Mutating a nanobody against an XRE-family helix-turn-helix domain

The target is the XRE-family HTH domain of a DNA-binding transcriptional regulator from Staphylococcaceae.

Target sequence: MESFSNSKLKSNLSIILYHFRIEYNLTRKAMASILSISLNALTSIENGKSTPTLETLYKYALNFDTTISKIIERAENYE

Starting nanobody, numbered sequentially along the chain: DVQLQASGGGSVQAGGSLRLSCVASQNLDRFVLLGWYRQVPGSQRERVALILRGRIFYAGSVEGRFTISRDNAKNSIYLQMNNLKPEDSAVYYCRAVNDGSYWGQGTQVTVSS

In silico complex, binder last:
Amino acid sequence: MESFSNSKLKSNLSIILYHFRIEYNLTRKAMASILSISLNALTSIENGKSTPTLETLYKYALNFDTTISKIIERAENYE
Amino acid sequence: DVQLQASGGGSVQAGGSLRLSCVASQNLDRFVLLGWYRQVPGSQRERVALILRGRIFYAGSVEGRFTISRDNAKNSIYLQMNNLKPEDSAVYYCRAVNDGSYWGQGTQVTVSS
Repeated sequence: MESFSNSKLKSNLSIILYHFRIEYNLTRKAMASILSISLNALTSIENGKSTPTLETLYKYALNFDTTISKIIERAENYE
Repeated sequence: DVQLQASGGGSVQAGGSLRLSCVASQNLDRFVLLGWYRQVPGSQRERVALILRGRIFYAGSVEGRFTISRDNAKNSIYLQMNNLKPEDSAVYYCRAVNDGSYWGQGTQVTVSS
């Protein structure tokens, strides 16, 4: 099994969540409004500068056809 | 300055149908997301059905039973709910999102067994 680091998970989350927004052709401003988070928070997450909280991941699950576990699974398996 | 008025709720027996309506004060094409959410007291609002950039998404629990639609001429969004179950009982809220997020006042749906 390959080892998996916290920094790799943070980087993969930023990539997965960025592509999730792009798939729906949404601006960051619109996505932030859907998720009820600040534009700065979303920008920091998508640029890999901050790790999304569980609460933030739950907001993706509340508003989209996904789950926290699916997001984490994709981030863990992203290559 | 965006107003949404939801209506059409009521009481029905299990297996019955209801159609919810939501009238927006602006043209629906101004929004990237239009949809319906529901809330049971003590819980968070949950997604029921969305039109997002023209793509339609349903919660798994309602897929095949509920249909979201829109009528741009009437600035209206609809939720046709068929084969209703007691677990569908909730306050239903319509939502519209552009750079801001706007909610209707809600309409109560009660399904008795």

All structures and binding outcomes here come from computation rather than experiment.

The first step pairs L52D with G100A, and the predicted effect is strongly negative. In the starting design, our reference, CDR2 residue L52 rests against target Y24, L26 and F64, while G100 in CDR3 only grazes target S33. The variant cannot be placed reliably on the target. Burying a carboxylate among those hydrophobic side chains is the likelier cost, though the mutations are not separated.

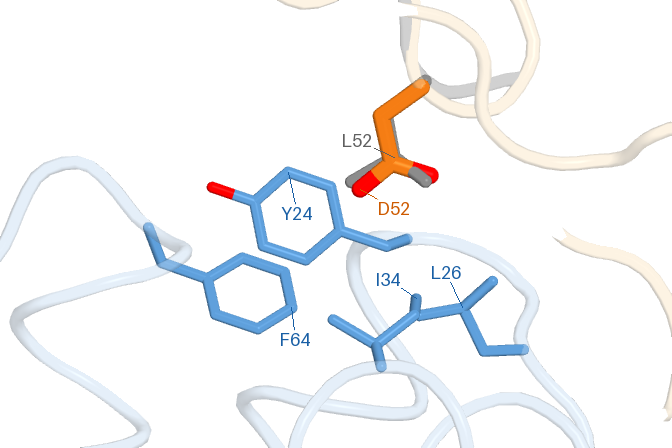
L52D overlaid on the earlier pose near target Y24, L26, I34 and F64, with the old side chain gray, the new one orange and the target blue. Each close-up shows one of several predicted models, with close polar atoms joined by dashes; a bond that most other predictions lack is treated as absent in the text.

With R95V and D99W, both in CDR3, the modelled interface deteriorates sharply. R95 lies against target I34 and hydrogen-bonds to N63 and the backbone of S33 and I34. D99 contacts target K29 and bonds through its backbone to S33. No dependable pose remains, plausibly because valine cannot supply the arginine's bonds, although the bulky tryptophan may contribute.

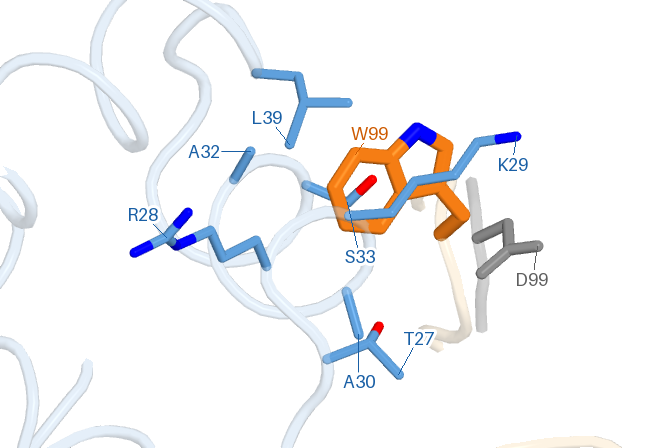
D99W overlaid on the earlier pose, near target K29, A30 and S33.

R53N with G100D gives a better predicted binder, which becomes the reference. In CDR2, R53 bonds to the target backbone at N25, whereas the compact amide of N53 reaches it at both Y24 and N25. D100 still only brushes S33. Elsewhere, binder S101 replaces D99 in bonding to S33, and binder R55 loses its salt bridge to target E23. The extra backbone bond is an appealing explanation, but either mutation could be responsible.

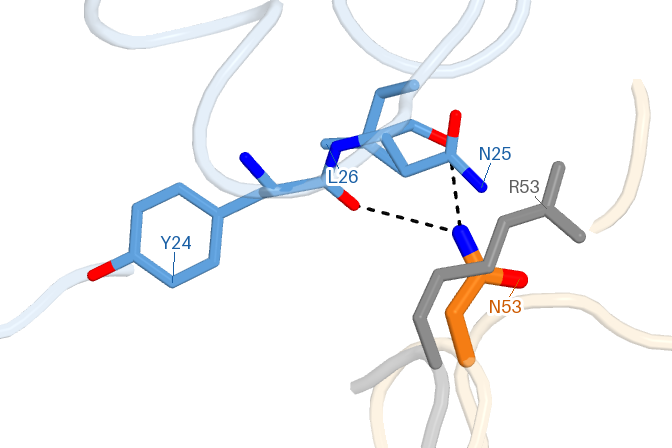
R53N beside target Y24, N25 and L26.

N98Q leaves predicted binding essentially unchanged. Either amide makes only glancing contact with target A30, so this CDR3 position seems peripheral. Binder D99 regains its backbone bond to S33 without evident benefit, and the reference stays.

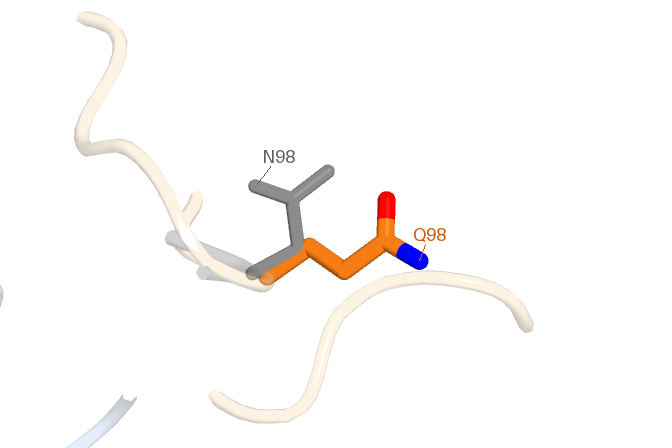
N98Q, with no target residue close enough to be drawn.

Combining L52E and D99N is predicted to weaken binding greatly. The model finds no convincing arrangement of the complex. Glutamate, like aspartate, would put a charge against target Y24, L26 and F64, while N99 removes a negative charge beside target K29. Both could hurt.

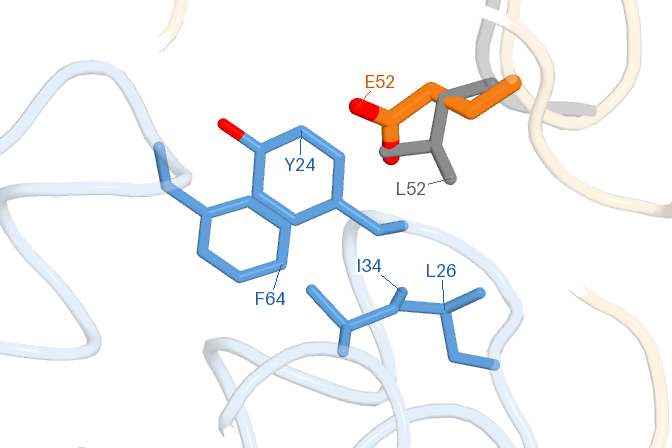
L52E overlaid on the earlier pose, near target Y24, L26, I34 and F64.

The next step brings L28I and L52I, and the modelled interface improves. Both are carried forward. CDR1 position 28 has no persistent target contact before or after, and I52 meets the same Y24, L26 and F64 as the leucine. Isoleucine preserves the hydrophobic character of that site, but the contacts do not explain the gain or tell us which mutation provides it.

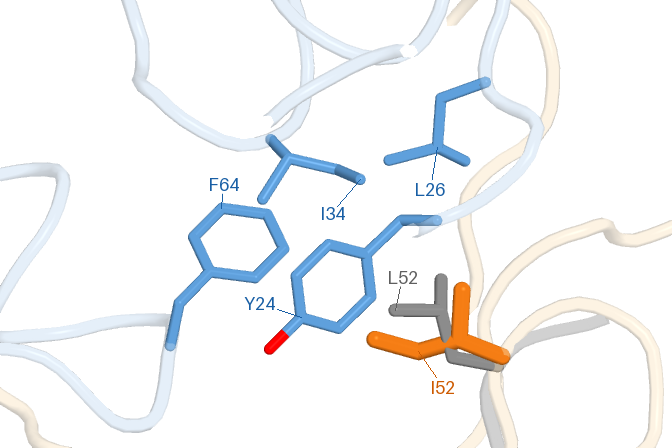
L52I among target Y24, L26, I34 and F64.

For V32T with S101K, the predicted effect is heavily negative. In the reference, V32 of CDR1 leans on target L26, and S101 of CDR3 makes a backbone bond to target S33. The variant's pose is uncertain. Threonine may bring an unwelcome hydroxyl to a nonpolar contact, or the long, charged lysine may unsettle CDR3.

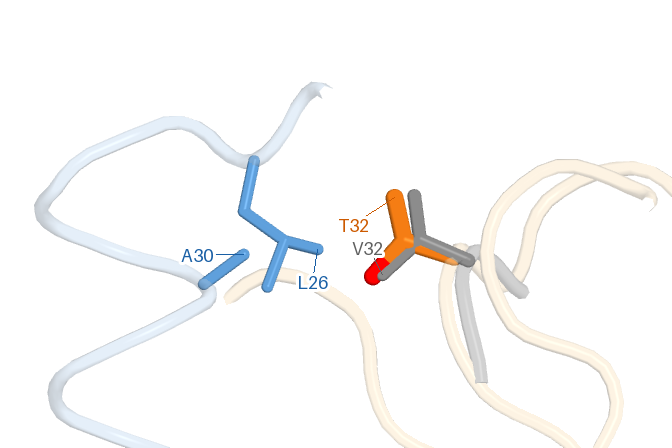
V32T near target L26 and A30.

R55G plus R95L makes a much poorer predicted binder, with no trustworthy pose. Glycine removes a CDR2 arginine that bonds to the backbone of target E23, and may loosen the loop. Leucine at 95 could in principle cover target I34, but its side chain cannot bond to S33, I34 or N63. As with valine, hydrophobicity alone appears insufficient, though R55G confounds the comparison.

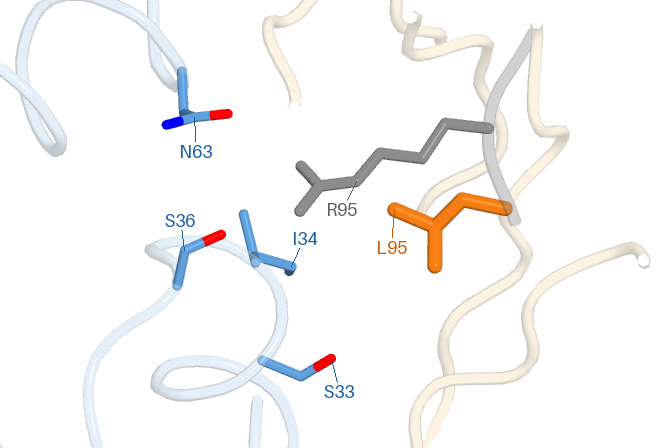
R95L near target S33, I34, S36 and N63.

I52R together with V97M is predicted to weaken binding severely. The reference has I52 on the target's Y24, L26 and F64 patch and CDR3 residue V97 on I34, while the variant has no settled placement. A positive charge probably suits the patch no better than a negative one, and the longer methionine may also crowd I34.

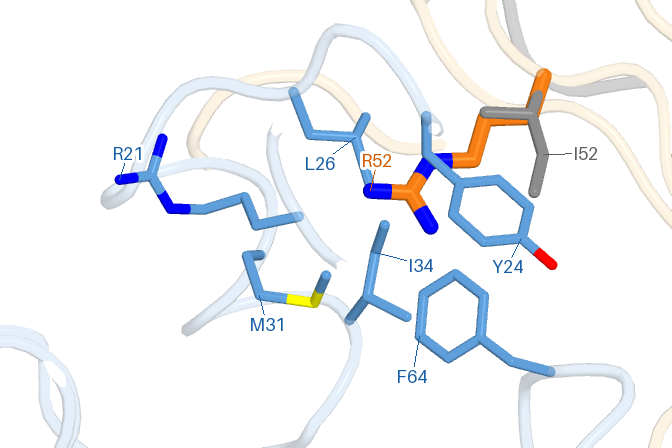
I52R overlaid on the earlier pose, near target R21, Y24, L26 and F64.

When I52Y is paired with R95P, the modelled interface deteriorates drastically. Again the pose is unreliable. Tyrosine may be too large for the space isoleucine fills against target Y24, L26 and F64. Proline gives up the hydrogen bonds of R95 and could distort the base of CDR3, so either change might suffice.

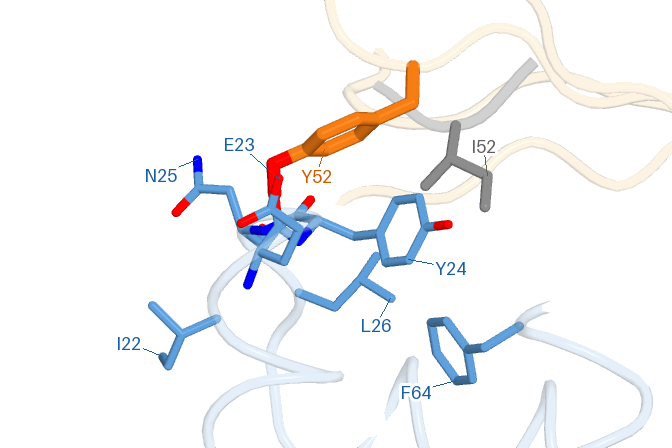
I52Y near target Y24, L26 and F64.

F57I, on its own, is predicted to strengthen binding and joins the reference. This CDR2 side chain moves from target Y24 to F64 and D65, and binder R55 now lies against Y24. In the framework, Q44 and R47 lose contact with target L62, and R47 no longer rests on N63. The smaller, branched side chain presumably lets CDR2 seat better, enough to outweigh those losses.

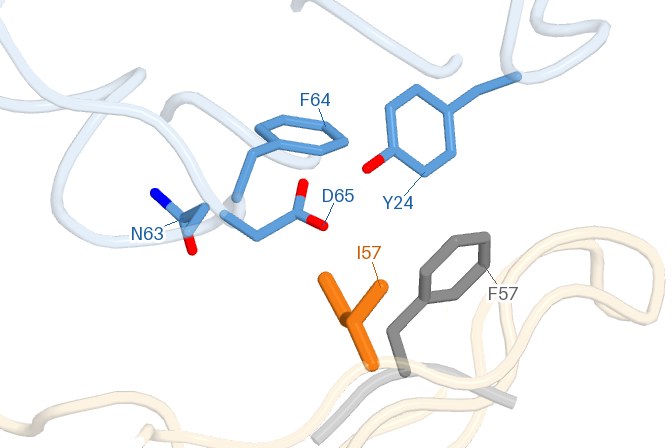
F57I near target Y24, N63, F64 and D65.

L33I with N53K has a large negative predicted effect. In CDR1, L33 contacts target I34, and I33 adds L26, but binder V97 loses its own contact with I34. K53 keeps the bond to the target's N25 backbone and drops the one to Y24. A new bond from binder R47 to the N63 backbone evidently does not compensate.

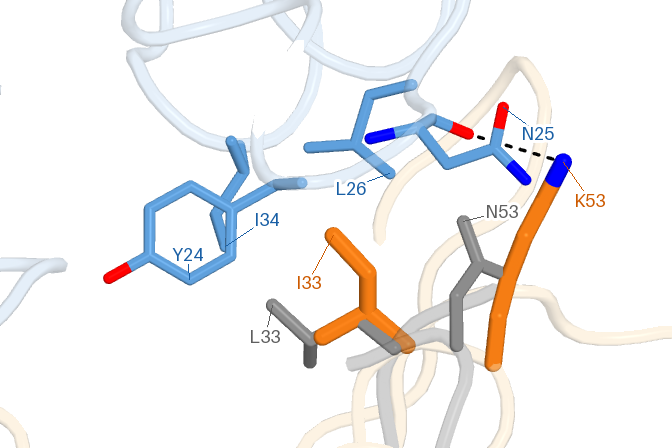
N53K and L33I near target Y24, N25, L26 and I34.

The N53L and D99E variant is a far poorer predicted binder. L53 merely touches target N25, having lost both of the asparagine's backbone bonds. E99 keeps the charge and the contact with target K29, and adds a backbone bond to S33. That makes position 53 the more likely culprit.

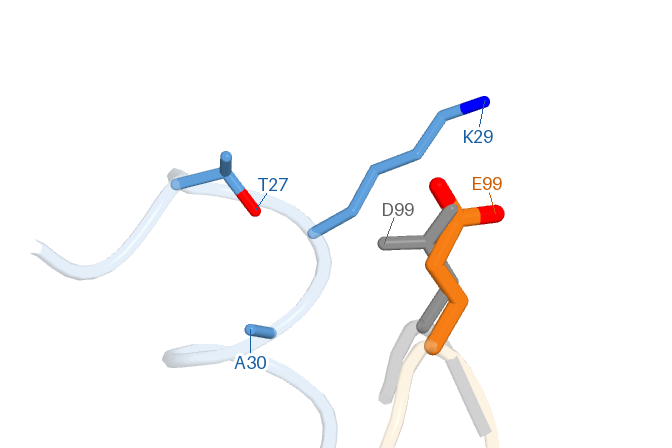
D99E near target T27, K29 and A30.

L33V is predicted to weaken binding. Valine still contacts target I34, and the framework even gains contacts, Y37 with target N63, and Q44 and R47 with L62. The contacts alone do not account for the decline, but the shorter, beta-branched side chain may fit I34 less snugly than leucine.

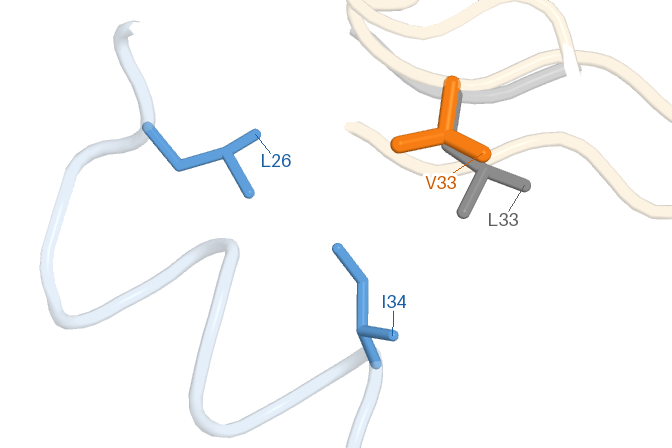
L33V beside target L26 and I34.

With N53I and R55Y, the modelled interface deteriorates substantially. Y55 keeps the arginine's contact with target Y24 and adds a bond to the E23 backbone. I53, like leucine, rests on target N25 without hydrogen-bonding. The repeated pattern suggests that this stretch of target backbone needs a polar partner, though a cost from tyrosine cannot be excluded.

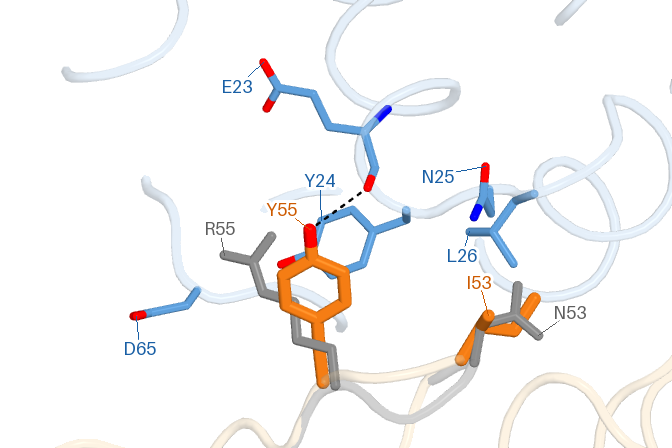
N53I and R55Y near target E23, Y24, N25 and L26.

Pairing L33I with D100E yields a poorer predicted binder. Position 100 stays at the fringe of target S33. As before, I33 reaches target L26 as well as I34, binder R47 bonds to the N63 backbone, and V97 loses I34. Beta-branching at 33 may be unfavorable, which would also fit valine. The milder loss than with L33I and N53K hints that lysine added its own penalty.

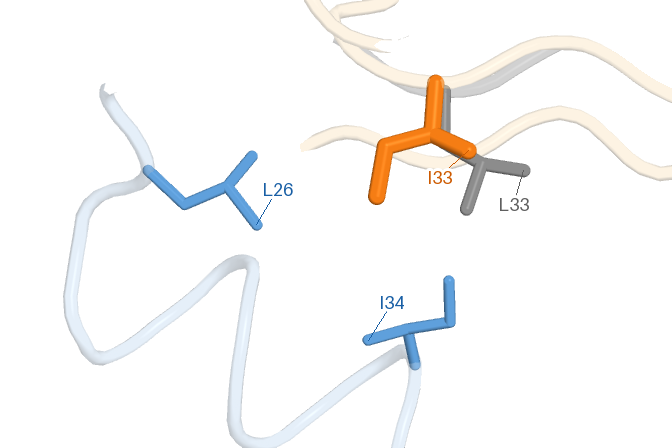
L33I beside target L26 and I34.

The best design is the reference established by F57I. It carries L28I, L52I, R53N, F57I and G100D, has a confidently modelled interface, and is a far better predicted binder than the start.

Its sequence: DVQLQASGGGSVQAGGSLRLSCVASQNIDRFVLLGWYRQVPGSQRERVALIINGRIIYAGSVEGRFTISRDNAKNSIYLQMNNLKPEDSAVYYCRAVNDDSYWGQGTQVTVSS

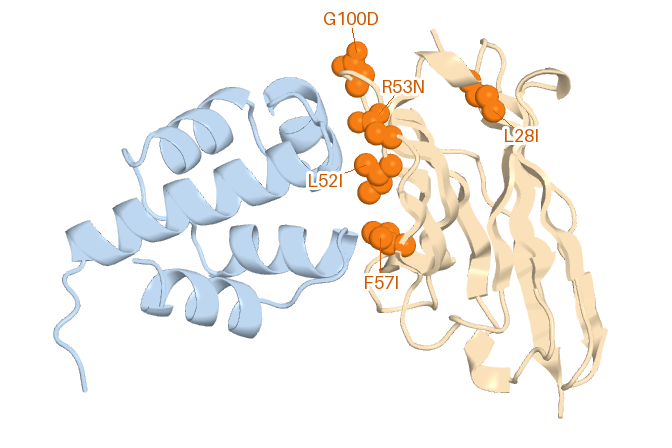
The whole final complex, with the target pale blue, the binder pale orange and the side chains that differ from the start as orange spheres.

The predictions favor a binder that covers the target's hydrophobic residues with medium-sized aliphatic side chains: I52 on Y24, L26 and F64, I57 on F64 and D65, V32 on L26, and L33 and V97 on I34. Around these, they favor hydrogen bonds to the target backbone, from N53 to Y24 and N25 and from R95 to S33 and I34, with R95 also reaching N63. Binder R55 on Y24, D99 beside K29 and framework residues Y37, Q44 and R47 complete the interface, while position 98 tolerates either amide.

They disfavor charge or a large ring at 52, lysine or hydrophobic residues at 53, beta-branching at 33, and replacing R95 with a nonpolar residue. Most of these warnings rest on paired mutations and remain inferences. The cleanest evidence is for isoleucine over phenylalanine at 57 and leucine over valine at 33.